Substitutions in a minibinder against a Flavobacteriales IPExxxVDY family protein

A tryptophan, borne on a helix near the target's amino terminus, is the most distinctive residue of the site considered here. The target is an IPExxxVDY family protein from Flavobacteriales, possibly a single domain of it, and the binder is a helical minibinder of 93 residues. All structures and effects described here are computed predictions, and no binding has been measured.

Target sequence: MAELLLYDDWIDFHLIGVNSSFNTSTQFIFHLNSTFDTRFQRINDLDIWLDDHTYYFETYEWLDEANKIDYHIIKNTPNQSDSQKNEVDLSNLFKESIILVPNYKDCNYIVKVSGWEDGIQNLPLPFVEKDFIKKIKKIEIDLIGVADRLVF

Starting binder sequence: SQSERLLWKRVDFANLDQLEPYRQVMYFKRAFRILGQALKADPGNEEARERLRELFERAKAFVDAAKSDSPEAEAQKQEAKRIVEAIIAVLEQ

Every substitution is in the binder. Each mutant is made from, and compared with, the best design so far, called the template.

Mutant 1 combines p.Glu4Tyr, p.Val25Arg and p.Lys40Arg. Glu4, in the amino-terminal loop, has no stable contact; in helix 2, Val25 rests on target Trp116 and Lys40 grazes target Asp148. According to the prediction, the set makes the binder much worse at holding the target. No reliable placement emerges, so the cause cannot be traced.

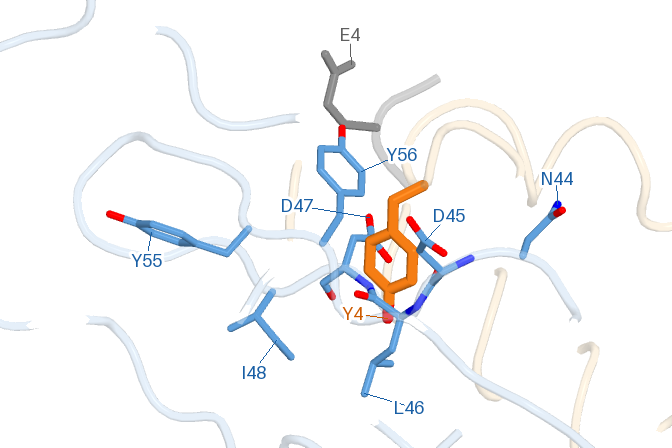
p.Glu4Tyr, overlaid on the earlier pose near target Asp47 and Tyr56, with the old side chain gray, the new one orange and target residues blue. Only one of the repeated predictions is pictured each time, with dashes for its possible hydrogen bonds; some don't hold up in repeat predictions, and the text doesn't count them.

Mutant 2 replaces the unengaged Glu4 alone, by p.Glu4Lys. Predicted engagement of the target intensifies greatly, and this becomes the template. Lys4 lies against target Trp49, while binder Arg5 and Leu6 gain hydrogen bonds to target Asp148 and Asp47, respectively. A long, positive side chain probably suits both the aromatic ring and its acidic surroundings better than glutamate does.

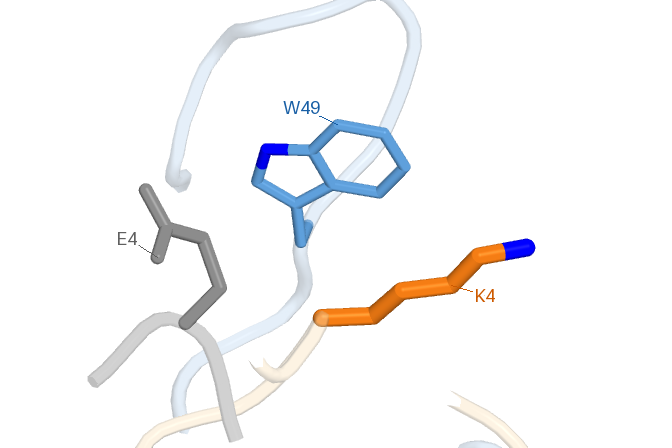
p.Glu4Lys and target Trp49, with the old binder overlaid on the new pose.

Mutant 3 carries p.Val90Leu in helix 4, where valine makes no lasting target contact. The computed effect on binding is strongly negative. Leucine makes none either, and binder Arg30 exchanges its salt bridge to target Asp70 for one to Glu61. The effect seems indirect, and the contacts do not explain its size.

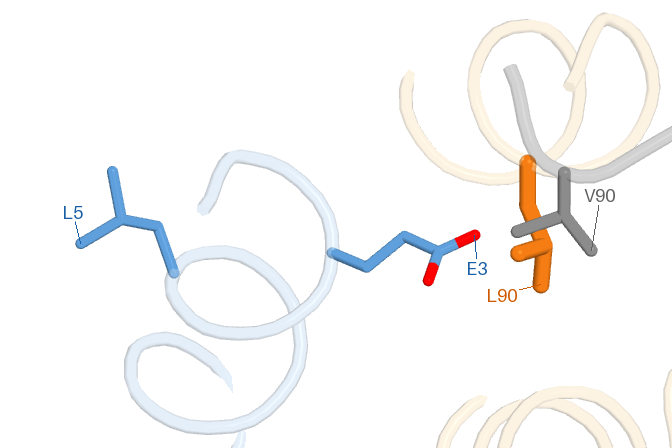
p.Val90Leu with target Glu3 and Leu5.

Mutant 4 combines p.Lys4Tyr, p.Phe28Leu and p.Gly36Leu. Lys4 rests on target Trp49, whereas the two helix 2 residues have no regular partner. The modelled binder holds the target about as well as before, and the template is retained. In a shifted pose, Tyr4 only brushes target Asp47 and Leu36 meets target Tyr7. Gains and losses may cancel.

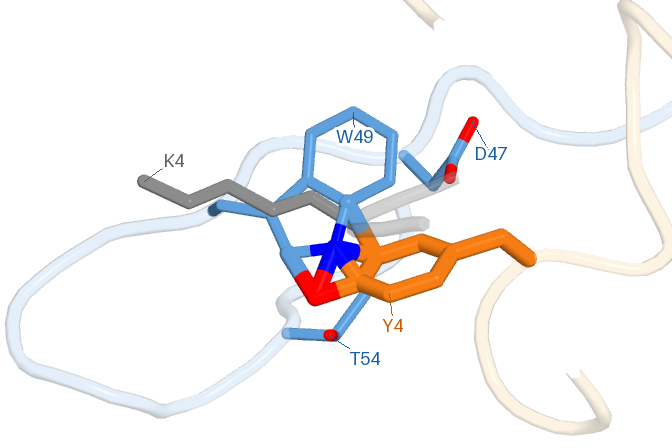
p.Lys4Tyr near target Asp47 and Trp49, with the old binder overlaid on the new pose.

Mutant 5 combines p.Lys9Glu, p.Tyr22Phe and p.Met26Arg. Lys9, in helix 1, has no stable contact. In helix 2, Tyr22 hydrogen-bonds to target Glu65 and touches Lys68 and Trp116, while Met26 lies on target Gly115 and Trp116. The computation gives much weaker binding. Phe22 keeps only target Lys68, Arg26 pairs with target Asp70, and Glu9 finds no partner. The binder shifts and loses the hydrogen bonds of Arg5 and Leu6 to target Asp47, but no single substitution can be blamed.

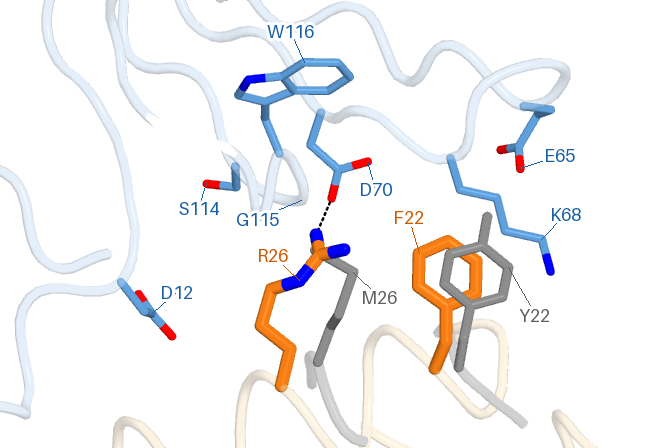
p.Met26Arg and p.Tyr22Phe with target Glu65, Lys68, Asp70 and Trp116.

Mutant 6 carries only p.Lys4Tyr, replacing the lysine on target Trp49. The prediction is that it holds the target less well. Tyr4 contacts target Leu46, Ile48, Val151 and Phe152 and hydrogen-bonds to nearby backbone, but binder Arg5 loses its bonds to the backbone of target Asp47 and Asp148. The new contacts apparently do not repay those displaced.

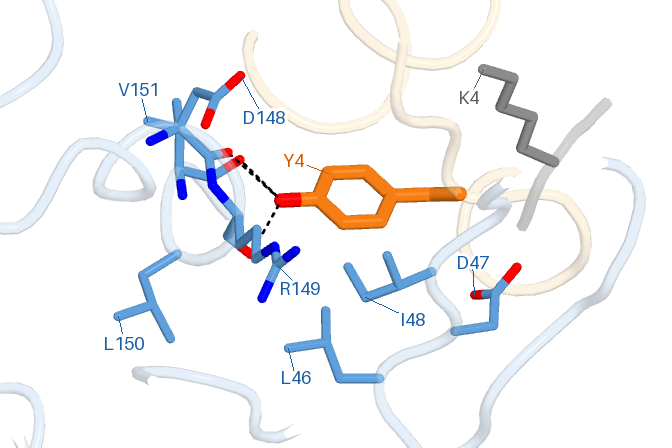
p.Lys4Tyr among target Leu46, Ile48, Asp148 and Val151, with the old binder overlaid on the new pose.

Mutant 7 changes the non-contacting Val90 by p.Val90Ile. Modelled engagement wanes. Ile90 just reaches target Leu4, and binder Arg5 loses its bond to target Asp148. As with leucine, extra bulk here may disturb the fit indirectly.

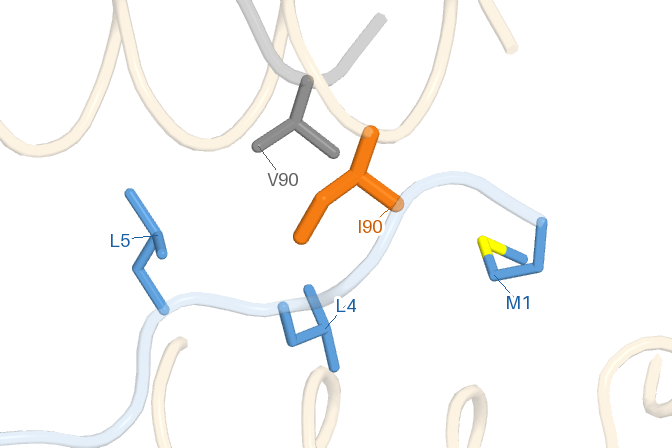
p.Val90Ile with target Met1, Leu4 and Leu5.

Mutant 8 puts an amide in place of the lysine on target Trp49, by p.Lys4Gln. The predicted effect on binding is sharply negative. Gln4 merely skims target Asp47 and Ile48, and binder Leu7 leaves target Phe152. A polar side chain without lysine's charge and reach seems insufficient.

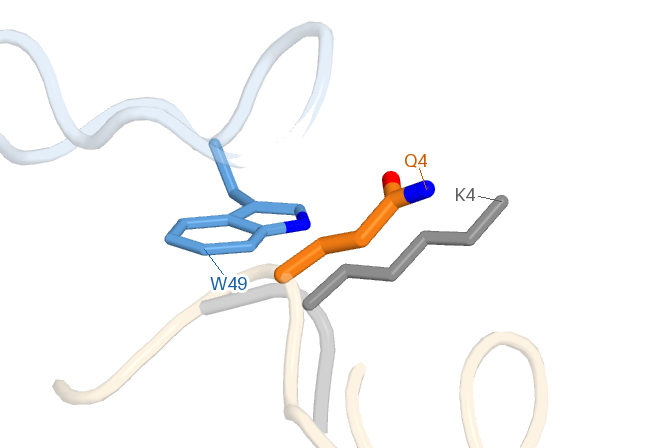
p.Lys4Gln with target Trp49.

Mutant 9 combines p.Tyr22Phe, p.Met26Arg and p.Arg33Leu, all in helix 2. Tyr22 and Met26 have the contacts described above; Arg33 lies on target Tyr7, Trp10 and Val151, bonds to the Trp10 backbone and pairs with Asp12. The set is predicted to make the binder bind better, and this becomes the template. Phe22 rests on target Lys68, and Arg26 bonds to that residue's backbone and pairs with target Asp70. Leu33 keeps the nonpolar contacts, which plausibly suit it, while binder Lys29 takes over the salt bridge to target Asp12. Since mutant 5 shares two of these substitutions, either p.Lys9Glu hurts there or p.Arg33Leu helps here, or both.

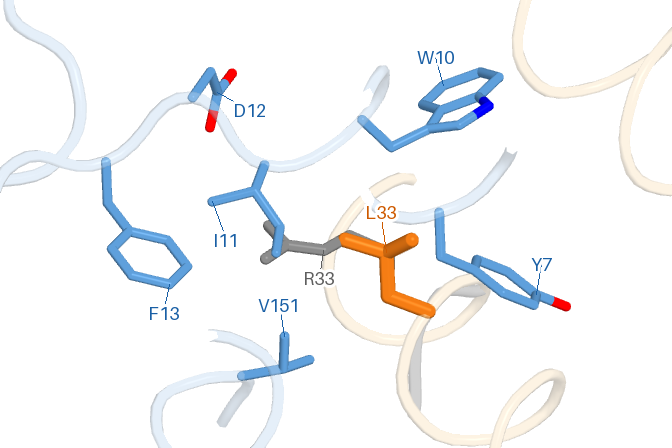
p.Arg33Leu with target Tyr7, Trp10, Asp12 and Val151.

Mutant 10 combines p.Phe22Ser, p.Arg82Lys and p.Val90Leu. Phe22 touches target Lys68, Arg82 in helix 4 lies on target Trp10, and Val90 has no partner. Computed binding is far weaker, with no dependable pose. p.Val90Leu, already unfavorable alone, may contribute.

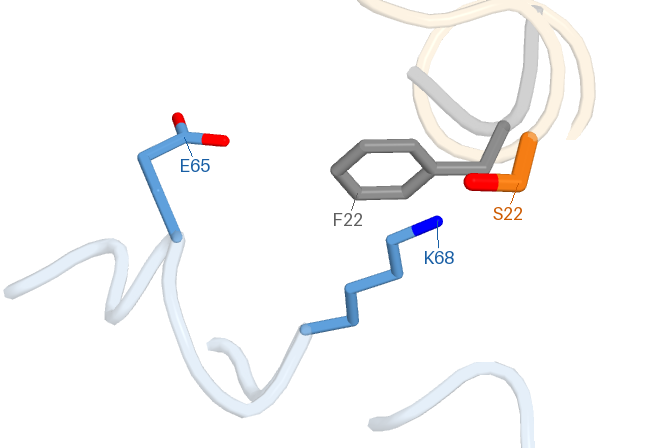
p.Phe22Ser with target Glu65 and Lys68.

Mutant 11 carries p.Ser3Lys in the amino-terminal loop, where serine grazes target Trp49. According to the prediction, the binder's hold becomes much poorer. Lys3 finds no partner, the pose moves, Lys4 leaves target Trp49 and Arg5 loses backbone partners. The benefit of lysine in this loop therefore appears specific to position 4.

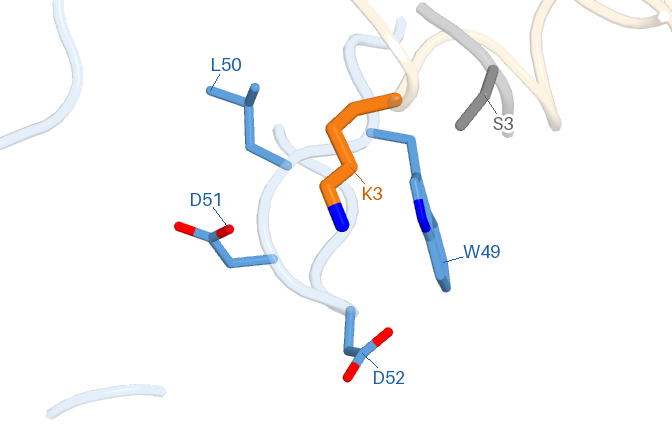
p.Ser3Lys with target Trp49, Asp51 and Asp52.

Mutant 12 applies p.Lys4Tyr to the current template, whose lysine still rests on target Trp49. Predicted engagement declines. Tyr4 settles on target Asp148 as the binder shifts, and Arg5 and Leu6 lose their bonds to target Asp47. Again the ring seems to unsettle the neighboring hydrogen bonds.

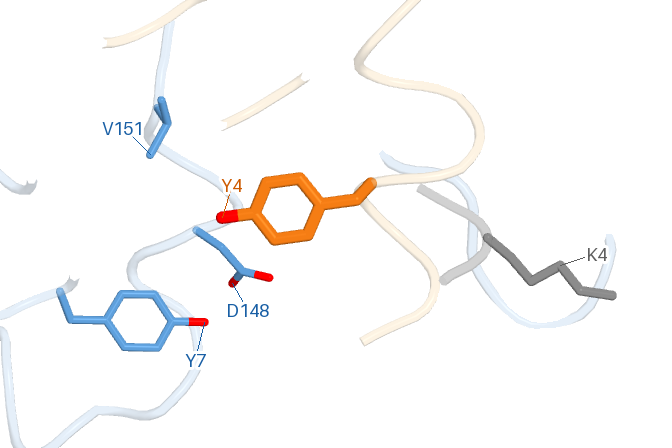
p.Lys4Tyr with target Tyr7, Asp148 and Val151, with the old binder overlaid on the new pose.

Mutant 13 combines p.Ser3Lys, p.Leu6Arg and p.Leu7Lys. Ser3 brushes target Trp49; in helix 1, the Leu6 backbone bonds to target Asp47 and Leu7 lies on target Phe152. The modelled effect on binding is strongly negative. In an altered pose, Arg6 meets target Trp49, and Lys7 bonds to the backbone of target Asp148 and Val151, which binder Arg5 gives up. p.Ser3Lys could suffice to explain the loss.

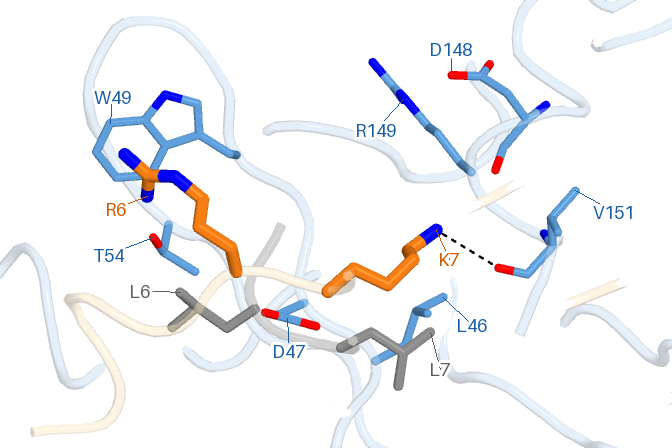
p.Leu7Lys and p.Leu6Arg with target Asp47, Trp49, Asp148 and Val151.

Mutant 14 carries p.Gln37Leu in helix 2, where glutamine hydrogen-bonds to the backbone of target Asp148. This is expected to make the binder bind worse. Leu37 touches target Tyr7 but cannot form the hydrogen bond, which probably matters more.

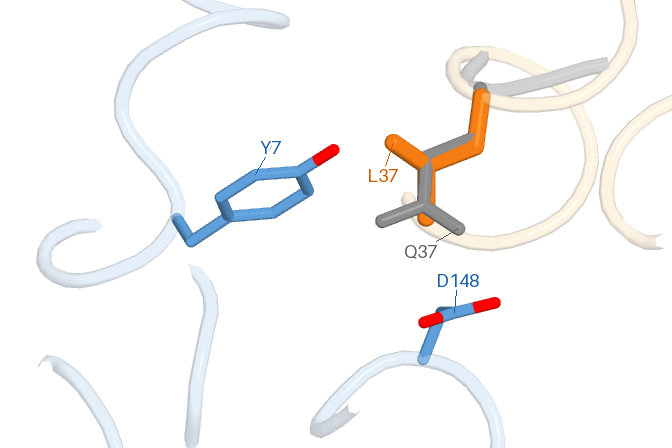
p.Gln37Leu with target Tyr7 and Asp148, with the old binder overlaid on the new pose.

Mutant 15 replaces the arginine lying on target Trp10, by p.Arg82Tyr. The calculation gives much weaker binding. Tyr82 touches both Trp10 and Leu6 of the target, but the pose shifts and binder Leu7 leaves target Phe152. The rigid ring may fit only by displacing the binder.

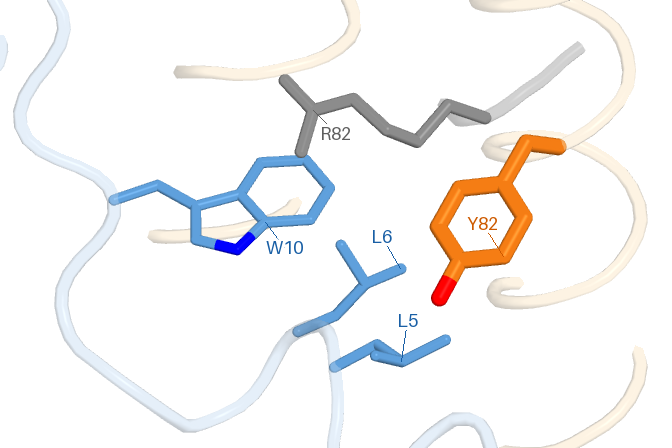
p.Arg82Tyr with target Leu5, Leu6 and Trp10.

Mutant 16 combines p.Ser3Lys, p.Glu20Ala and p.Ala86Gly. Ser3 skims target Trp49, Glu20 lies in a loop without a partner, and Ala86 in helix 4 touches target Trp10. The prediction is a far poorer hold on the target. The binder moves, Lys3 meets target Asn44, Gly86 loses target Trp10, and Arg5 loses its backbone partners. The result resembles p.Ser3Lys alone, leaving the other two effects unresolved.

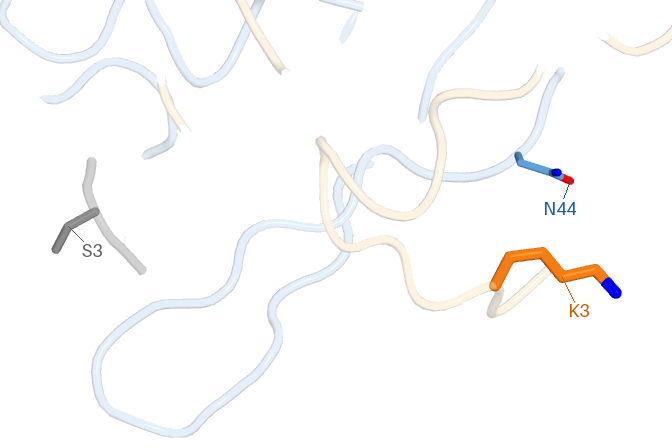
p.Ser3Lys with target Asn44, with the old binder overlaid on the new pose.

Mutant 17 combines p.Leu7Phe, p.Glu72Met and p.Arg82Gln. Leu7 lies on target Phe152, Glu72 in helix 4 pairs with target Lys68, and Arg82 rests on target Trp10. Computed engagement wanes. In a shifted pose, Phe7 meets target Asp47, Ile48 and Arg149, Met72 has no partner, and Gln82 only grazes target Trp10. Each substitution gives up a contact, so any might contribute.

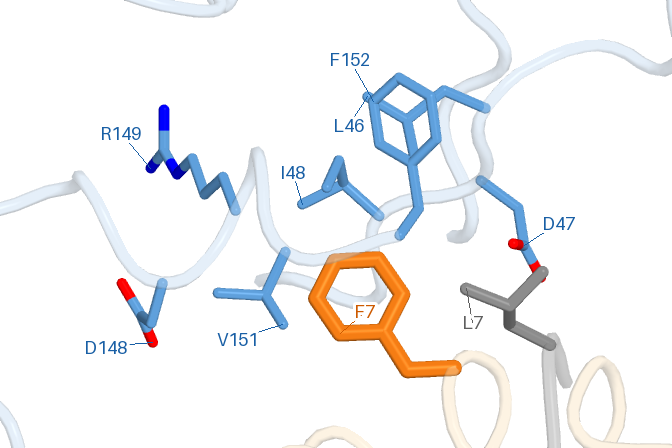
p.Leu7Phe with target Asp47, Ile48, Arg149 and Phe152.

The best design is mutant 9, carrying p.Glu4Lys, p.Tyr22Phe, p.Met26Arg and p.Arg33Leu. It is predicted to bind far better than the starting binder, and its interface is modelled with confidence.

Final binder sequence: SQSKRLLWKRVDFANLDQLEPFRQVRYFKRAFLILGQALKADPGNEEARERLRELFERAKAFVDAAKSDSPEAEAQKQEAKRIVEAIIAVLEQ

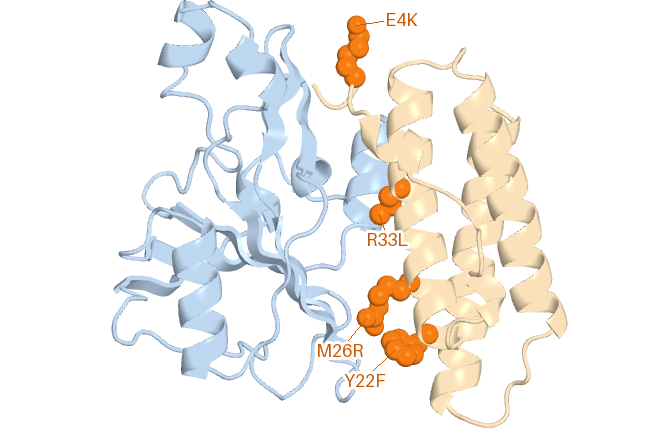
The final complex, with the target pale blue, the binder pale orange and the side chains that differ from the start as orange spheres.

The predictions favor a binder that surrounds target Trp10 with nonpolar surface, supplied by Phe32, Leu33, Ile83, Ala86 and the long side chains of Lys29 and Arg82, and that covers target Phe152 with Leu7 and Ile34. They favor lysine at position 4 against target Trp49, and hydrogen-bond donors, Arg5 and Gln37, facing the target backbone around Asp47, Asp148 and Val151. In the best design, binder Arg23, Arg26 and Lys29 meet the target's acidic Glu65, Asp70 and Asp12, while Phe22 and Glu72 engage target Lys68, although none of these is tested alone. The predictions disfavor glutamate, glutamine or tyrosine at position 4, lysine at 3, leucine at 37, tyrosine at 82, and leucine or isoleucine at 90. New contacts generally fail to improve predicted binding when they cost Arg5 its hydrogen bonds to the target backbone.